Nanobody substitutions at the surface of an RND transporter

The nanobody covered a patch of strands and adjoining loops on an RND transporter from Burkholderiales, whose sequence here may represent a single domain. The patch combined exposed backbone with methionine, leucine and basic side chains.

Target sequence: MGNMESGEMGKMDHGAMGQQSSSMIPGEVKKIQKDTGKITLKHGPMKDLNMPAMTMVFRVKDPAMLSNIKVGDQVNFMAEKANGALVVTAIEVAK

Starting nanobody: QVQLQESGGGLVQPGGSLRLSCAASGTDIEDDIMGWYRQAPGKERELVASIDNDGDINYAESVEGRFTISRDNVKNTLYLQMNSLKPEDTAMYYCRDMITNSWGQGTQVTVSS

A model of the two together, with the target as the first chain:
């Protein structure tokens, strides 16, 4: 039970990443590979991974997530560790 | 359960090369996203290179074109070939299995004239 009132325990702490409700991470779409279900994101810091803000390739859980996203979009996303990779489980264009 | 042992660090002059190795046990590294991290004195540990199970490779901008991550799945060993080394590359280098959050003990790389 990782549900707190905020749903996000702080922007610097992603300890609930994976199967719990995780904080959304800000990012910018740098590349989309629809054929392989991959997206390259310049993302904000991910402290659980000792990762500064950097650009990294992620898989998407559902290829349909990529339908309304374009290179250059600012997004907010969630990711988890699964099957030997980092997997985006939710992504939305930031307004 | 996962154990990672780095080797290959040392003292080298600017412009030199080193090859780091990370021998793994307790997991097949070809199935995981693996990374090389480094930590310079007084700085945070940071990812410099990664390779995932599909073979997608990412590099920190500061090392792109000079460092090459690779793996030998038969020996279950991760490598970092470091060319054109600069004093700014001086750091303790760590191997990490990014899925299991397992770390090696580190190997020191010192680039100094």
């Amino acid at each position: 039970m990782g549900n707190m009132e905020s749903g996000e325990m702080g922007k610097m702490d992603h300890g609930a990443m994976g199967q719990q409700s995780s904080s959304m991470i800000p990012g910018e779409v740098k590349k989309i590979q629809k054929d392989t279900g991959k997206i390259t994101l310049k993302h904000g810091p991910m402290k659980d991974l000792n990762m500064p803000a950097m650009t990294m390739v992620f898989r998407v859980k559902d290829p349909a997530m990529l339908s309304n996203i374009k290179v250059g979009d600012q997004v907010n996303f969630m990711a988890e560790k699964a099957n030997g990779a980092l997997v985006v489980t939710a992504i939305e264009v930031a307004k | 359960q996962v154990q990672l042992q780095e080797s290959g660090g040392g003292l080298v002059q600017p412009g030199g090369s080193l090859r780091l190795s990370c021998a793994a046990s307790g997991t097949d590294i070809e199935d995981d996203i693996m990374g090389w991290y480094r930590q310079a004195p007084g700085k945070e540990r940071e990812l410099v290179a990664s390779i995932d199970n599909d073979g997608d490779i990412n590099y920190a901008e500061s090392v792109e074109g000079r460092f090459t991550i690779s793996r030998d799945n038969v020996k279950n060993t991760l490598y970092l070939q470091m060319n054109s080394l600069k004093p700014e590359d001086t750091a303790m280098y760590y191997c990490r299995d990014m899925i299991t959050n397992s770390w090696g003990q580190g190997t020191q790389v010192t680039v100094s004239s």

Residues are numbered sequentially along each chain, without an antibody numbering scheme. Nothing was measured in the lab: the structures were predicted, and each effect was judged from the computed interface.

At the start, the binder's CDR2 faced the target's K38, M56 and R59, while parts of all three CDRs gathered around the target's K81 to L86 turn. Framework residues lay against the target's L49 to M54 stretch. Each trial altered the current lead, initially this starting design, and was compared with it.

In trial 1, S50R in CDR2 was predicted to be strongly deleterious. The serine had only grazed the target's M56, and with arginine the model could not place the binder reliably. A long, charged side chain may have been hard to accommodate beside that methionine.

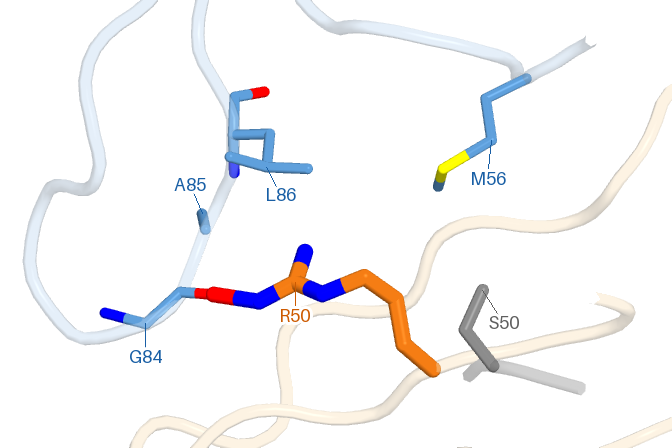
S50R near target M56 and G84 to L86, with the old side chain gray, the new one orange and target residues blue. These views use one predicted model apiece and draw its polar contacts as dashes; a bond that most other predictions lack is treated as absent in the text.

Trial 2 combined N53V and D54W in CDR2 and gave a poorer predicted binder. N53 had hydrogen-bonded to the target's R59 and N83 backbone and rested on its G84, while D54 formed salt bridges with the target's K38 and R59. No dependable pose emerged. Both substitutions removed polar groups suited to this basic surface, so either could have been responsible.

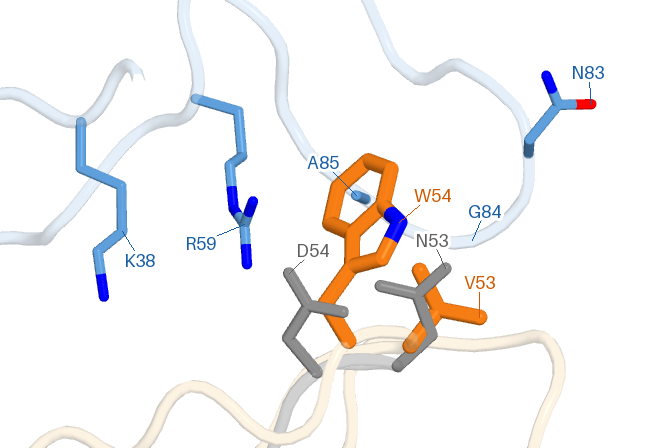
N53V and D54W with target K38, R59, N83 and G84.

The calculation disfavored D52E in trial 3. This CDR2 aspartate had lain in light contact with the target's G84 and A85, and the glutamate variant had no convincing placement. Since the charge was unchanged, the extra length was the likelier problem.

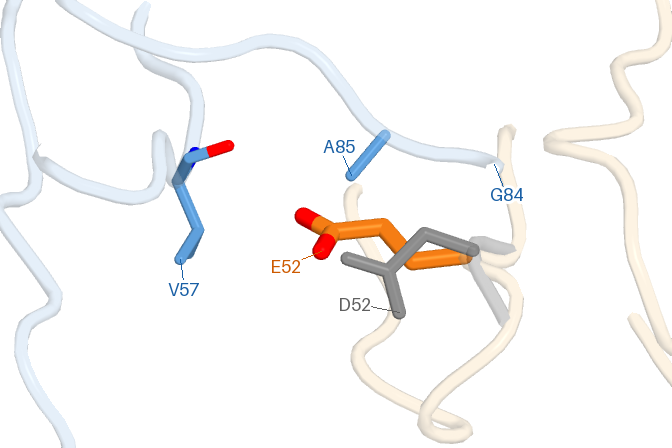
D52E laid onto the earlier pose, beside target V57, G84 and A85.

Trial 4 paired D56N with N58D, both in CDR2, and was predicted to impair binding severely. D56 had leaned on the target's K38 and formed a salt bridge with it, and N58 had rested on the target's M56. The variant's pose was uncertain. Taking a charge from beside lysine and putting one beside methionine could each have been costly.

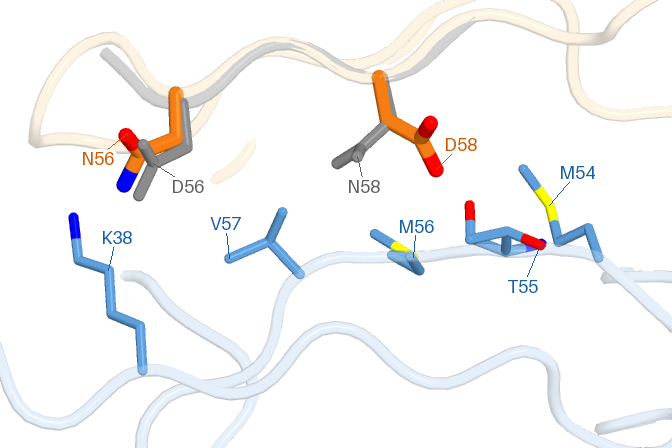
D56N and N58D laid onto the earlier pose, with target K38 and M54 to V57.

With I33Y in CDR1 and N58W in CDR2, trial 5 produced a poorer predicted binder. I33 had lain across the target's G84, A85 and L86, with a main-chain hydrogen bond to G84, and N58 had touched the target's M56. The model settled on no reliable arrangement, leaving it unclear from this pair whether either ring was tolerated.

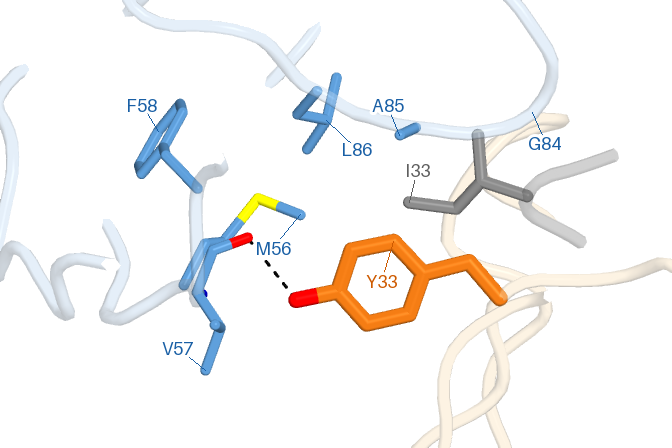
I33Y with target M56 to F58 and G84 to L86.

S50Y, in trial 6, was heavily disfavored. Like arginine, tyrosine replaced the serine's glancing contact with the target's M56 and left no trustworthy pose. Similar results from such different large side chains suggested a shortage of room.

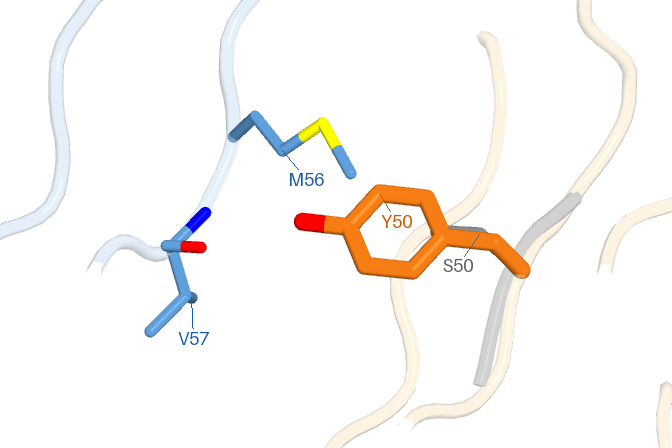
S50Y laid onto the earlier pose, next to target M56 and V57.

Trial 7 tested N58W alone, and it was predicted to be deleterious. Asparagine had fitted against the target's M56, whereas the tryptophan variant could not be placed with confidence, perhaps because the indole was too bulky. This substitution could therefore account for trial 5 without any harm from I33Y.

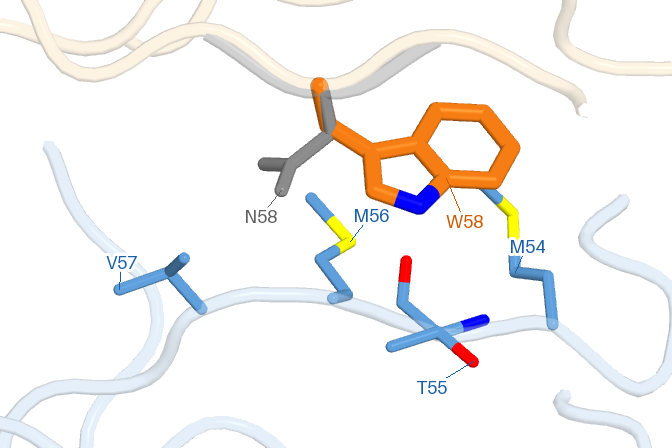
N58W laid onto the earlier pose, alongside target M54 to V57.

In trial 8, I99M in CDR3 was predicted to improve binding greatly. Isoleucine had reached only the target's G84, but methionine lay against K81 and A82 as well. Its longer, unbranched chain probably followed the turn more closely, outweighing the loss of a hydrogen bond from binder R96 to the target's L49 backbone. This variant became the current lead.

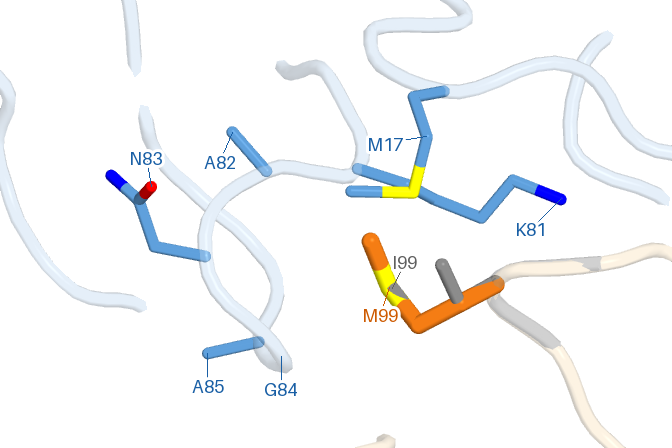
I99M with target K81 to A85, the old binder laid onto the new pose.

Y59L in CDR2 made a much poorer predicted binder in trial 9. Tyrosine had merely brushed the target's M54 and T55, yet with leucine the pose shifted, and the residue's backbone hydrogen-bonded to the target's K31. Binder M98 and M99 gained packing on the target's M56 and A85, respectively, but I33 lost the target's L86, and framework Y37 and E46 no longer rested on the target's N50 and P52. The tyrosine may have helped maintain the binder's orientation.

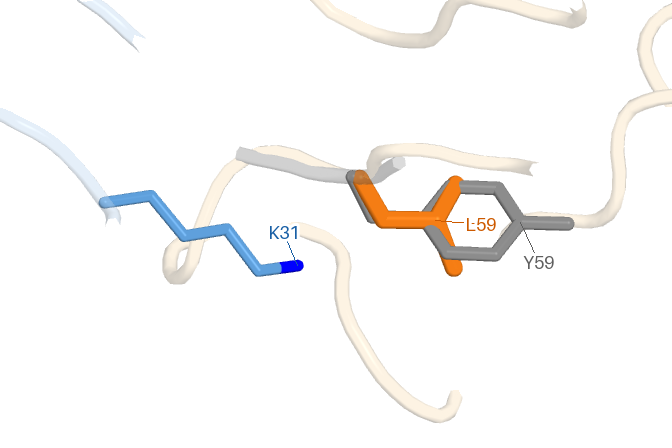
Y59L and target K31, the old binder laid onto the new pose.

Trial 10 brought together I33F in CDR1 and N53S in CDR2, and the pair was predicted to be highly beneficial. Phenylalanine kept contact with the target's G84 and L86, though the A85 contact and the main-chain bond to G84 were lost. Serine preserved the asparagine's contacts with the target's R59, N83 and G84 and added a hydrogen bond to the G84 backbone.

Elsewhere, binder R96 regained the target's L49 backbone and moved away from the like charge of its K81. Packing on the target's K38 passed from binder D56 to D54, and binder L47 lost a contact with the target's M56. A ring against leucine and a short hydroxyl against the turn were both plausible gains, but their shares could not be separated. Both joined I99M in the current lead.

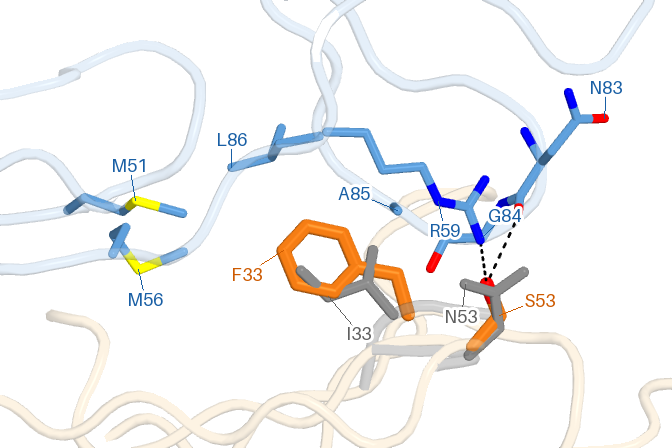
I33F and N53S with target M51, M56, R59 and N83 to L86, the old binder laid onto the new pose.

The calculation strongly disfavored M99Y in trial 11. Methionine had spanned the target's K81, A82 and G84, while tyrosine yielded no credible pose. The turn seemed to suit a flexible chain better than either a branched one or a rigid ring.

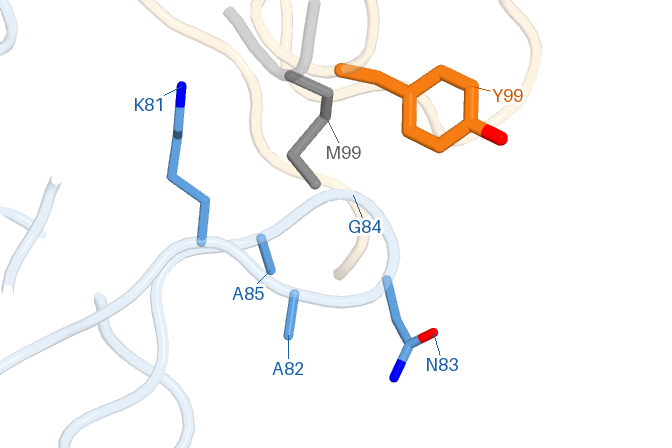
M99Y laid onto the earlier pose, with target K81 to A85.

In trial 12, D52S was predicted to impair binding. Serine touched the target's A85 just as aspartate had. Binder F33 gained contact with the target's M51, and packing on the target's K38 passed back from binder D54 to D56. These small rearrangements did not clearly explain the result.

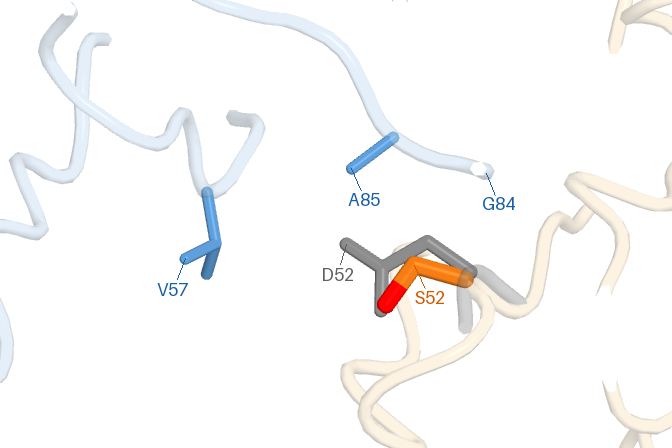
D52S beside target V57, G84 and A85.

Trial 13, D54N with S102R in CDR3, gave a far poorer predicted binder. The aspartate's salt bridges to the target's K38 and R59 disappeared, along with its K38 packing, leaving asparagine simply resting on R59. Neither residue at binder position 102 made a lasting target contact. The lost charge pairing was the natural explanation, although S102R could have contributed.

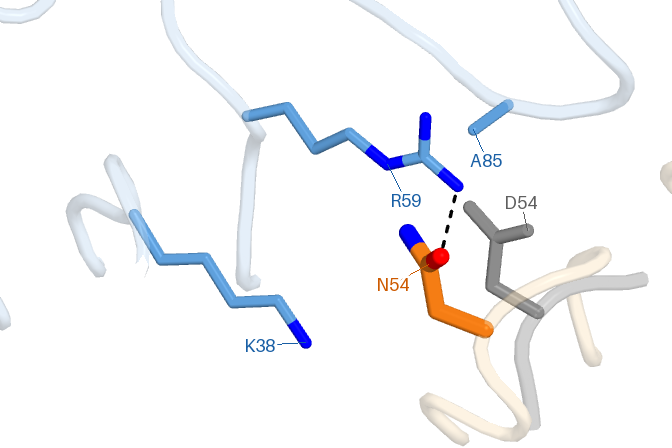
D54N with target K38, R59 and A85.

N58S and S102D together were predicted to be very deleterious in trial 14. In the current lead, N58 rested on the target's M56 and hydrogen-bonded to its V57 backbone, and serine did the same. Position 102 still had no steady partner on the target. The contacts offered no explanation, and neither substitution could be singled out.

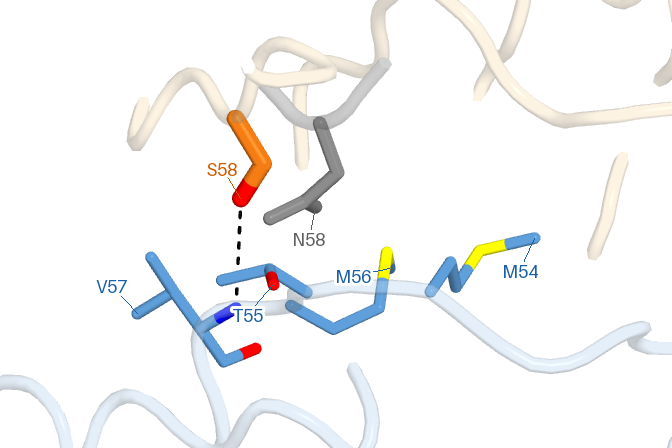
N58S alongside target M54 to V57.

Trial 15 combined D56Y with S102K and was sharply disfavored. Tyrosine kept the contact with the target's V57 but exchanged the salt bridge to its K38 for packing, while binder D54 stopped packing on that lysine. K102 found no stable contact. Losing the salt bridge may have mattered, but all three variants altered at position 102 fared badly, so an indirect effect from there remained possible.

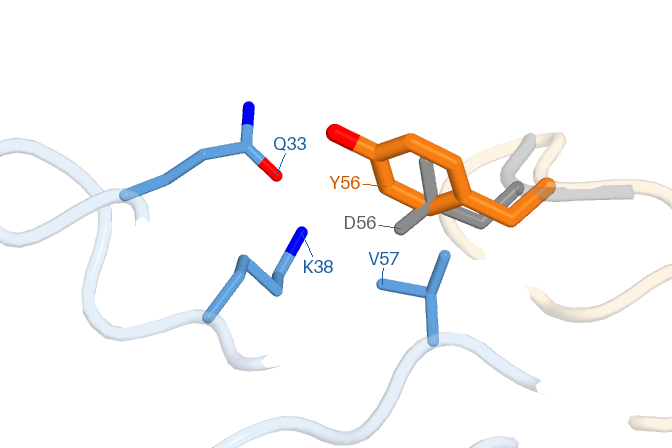
D56Y with target Q33, K38 and V57.

In trial 16, N58A gave a better predicted binder. Alanine stayed against the target's M56 and gave up the hydrogen bond to its V57 backbone. That bond was evidently dispensable in the model, and a small nonpolar group may have suited the methionine better than the polar or bulky alternatives. N58A was carried into the current lead.

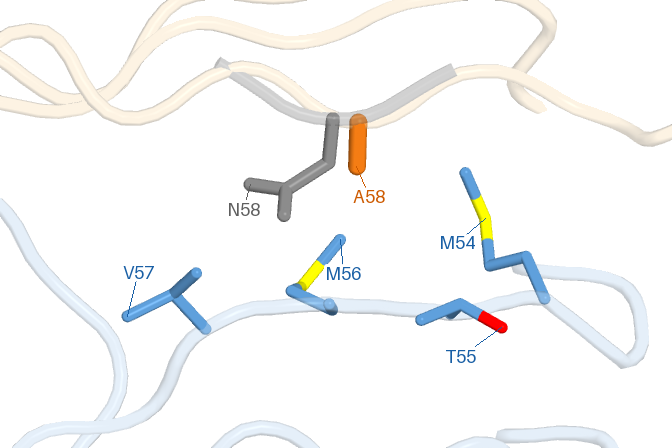
N58A alongside target M54 to V57.

D52N was predicted to be neutral in trial 17. Asparagine rested on the target's A85 as aspartate had, and the current lead was kept. With longer glutamate and shorter serine both disfavored, size and shape appeared to matter more here than charge.

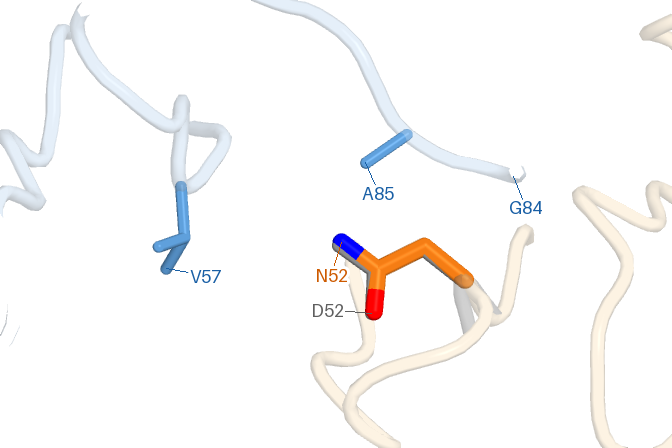
D52N beside target V57, G84 and A85.

The best design overall came from trial 16 and carried I33F, N53S, N58A and I99M. It was a far better predicted binder than the start, with a confidently modelled interface.

Final nanobody: QVQLQESGGGLVQPGGSLRLSCAASGTDIEDDFMGWYRQAPGKERELVASIDSDGDIAYAESVEGRFTISRDNVKNTLYLQMNSLKPEDTAMYYCRDMMTNSWGQGTQVTVSS

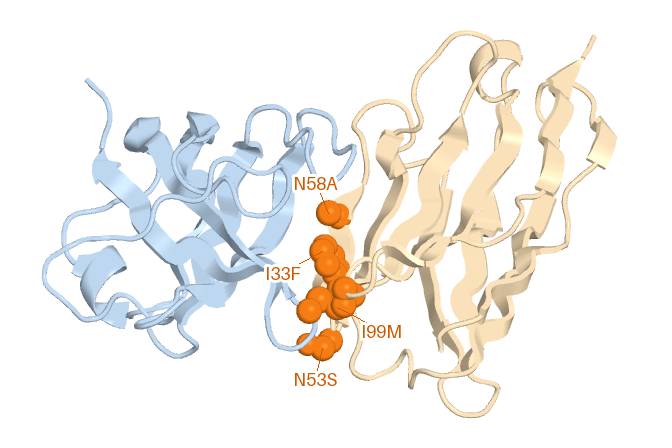
The final complex, with the target pale blue, the binder pale orange and side chains that differ from the start shown as orange spheres.

For this target, the predictions favor a close fit around the K81 to L86 turn. That means flexible methionine at binder position 99 and, as a pair, phenylalanine at 33 against the target's L86 and serine at 53 bonding to its R59 and the turn's backbone. Binder M98 and N101 add hydrogen bonds to the target's K81. The target's K38 and R59 appear to want acidic partners, supplied by binder D54 and D56, although those were only changed alongside other residues. Near the target's M56, the predictions favor small side chains, serine at binder position 50 and alanine at 58, while 52 takes aspartate or asparagine. Binder Y37, E46, L47 and R96, never varied, cover the target's L49 to M54 stretch.

The calculations argue against bulky residues at binder positions 50 and 58, tyrosine at 99, glutamate or serine at 52, and leucine in place of Y59. More tentatively, they discourage removing the negative charges at 54 and 56 or adding a charge at 102.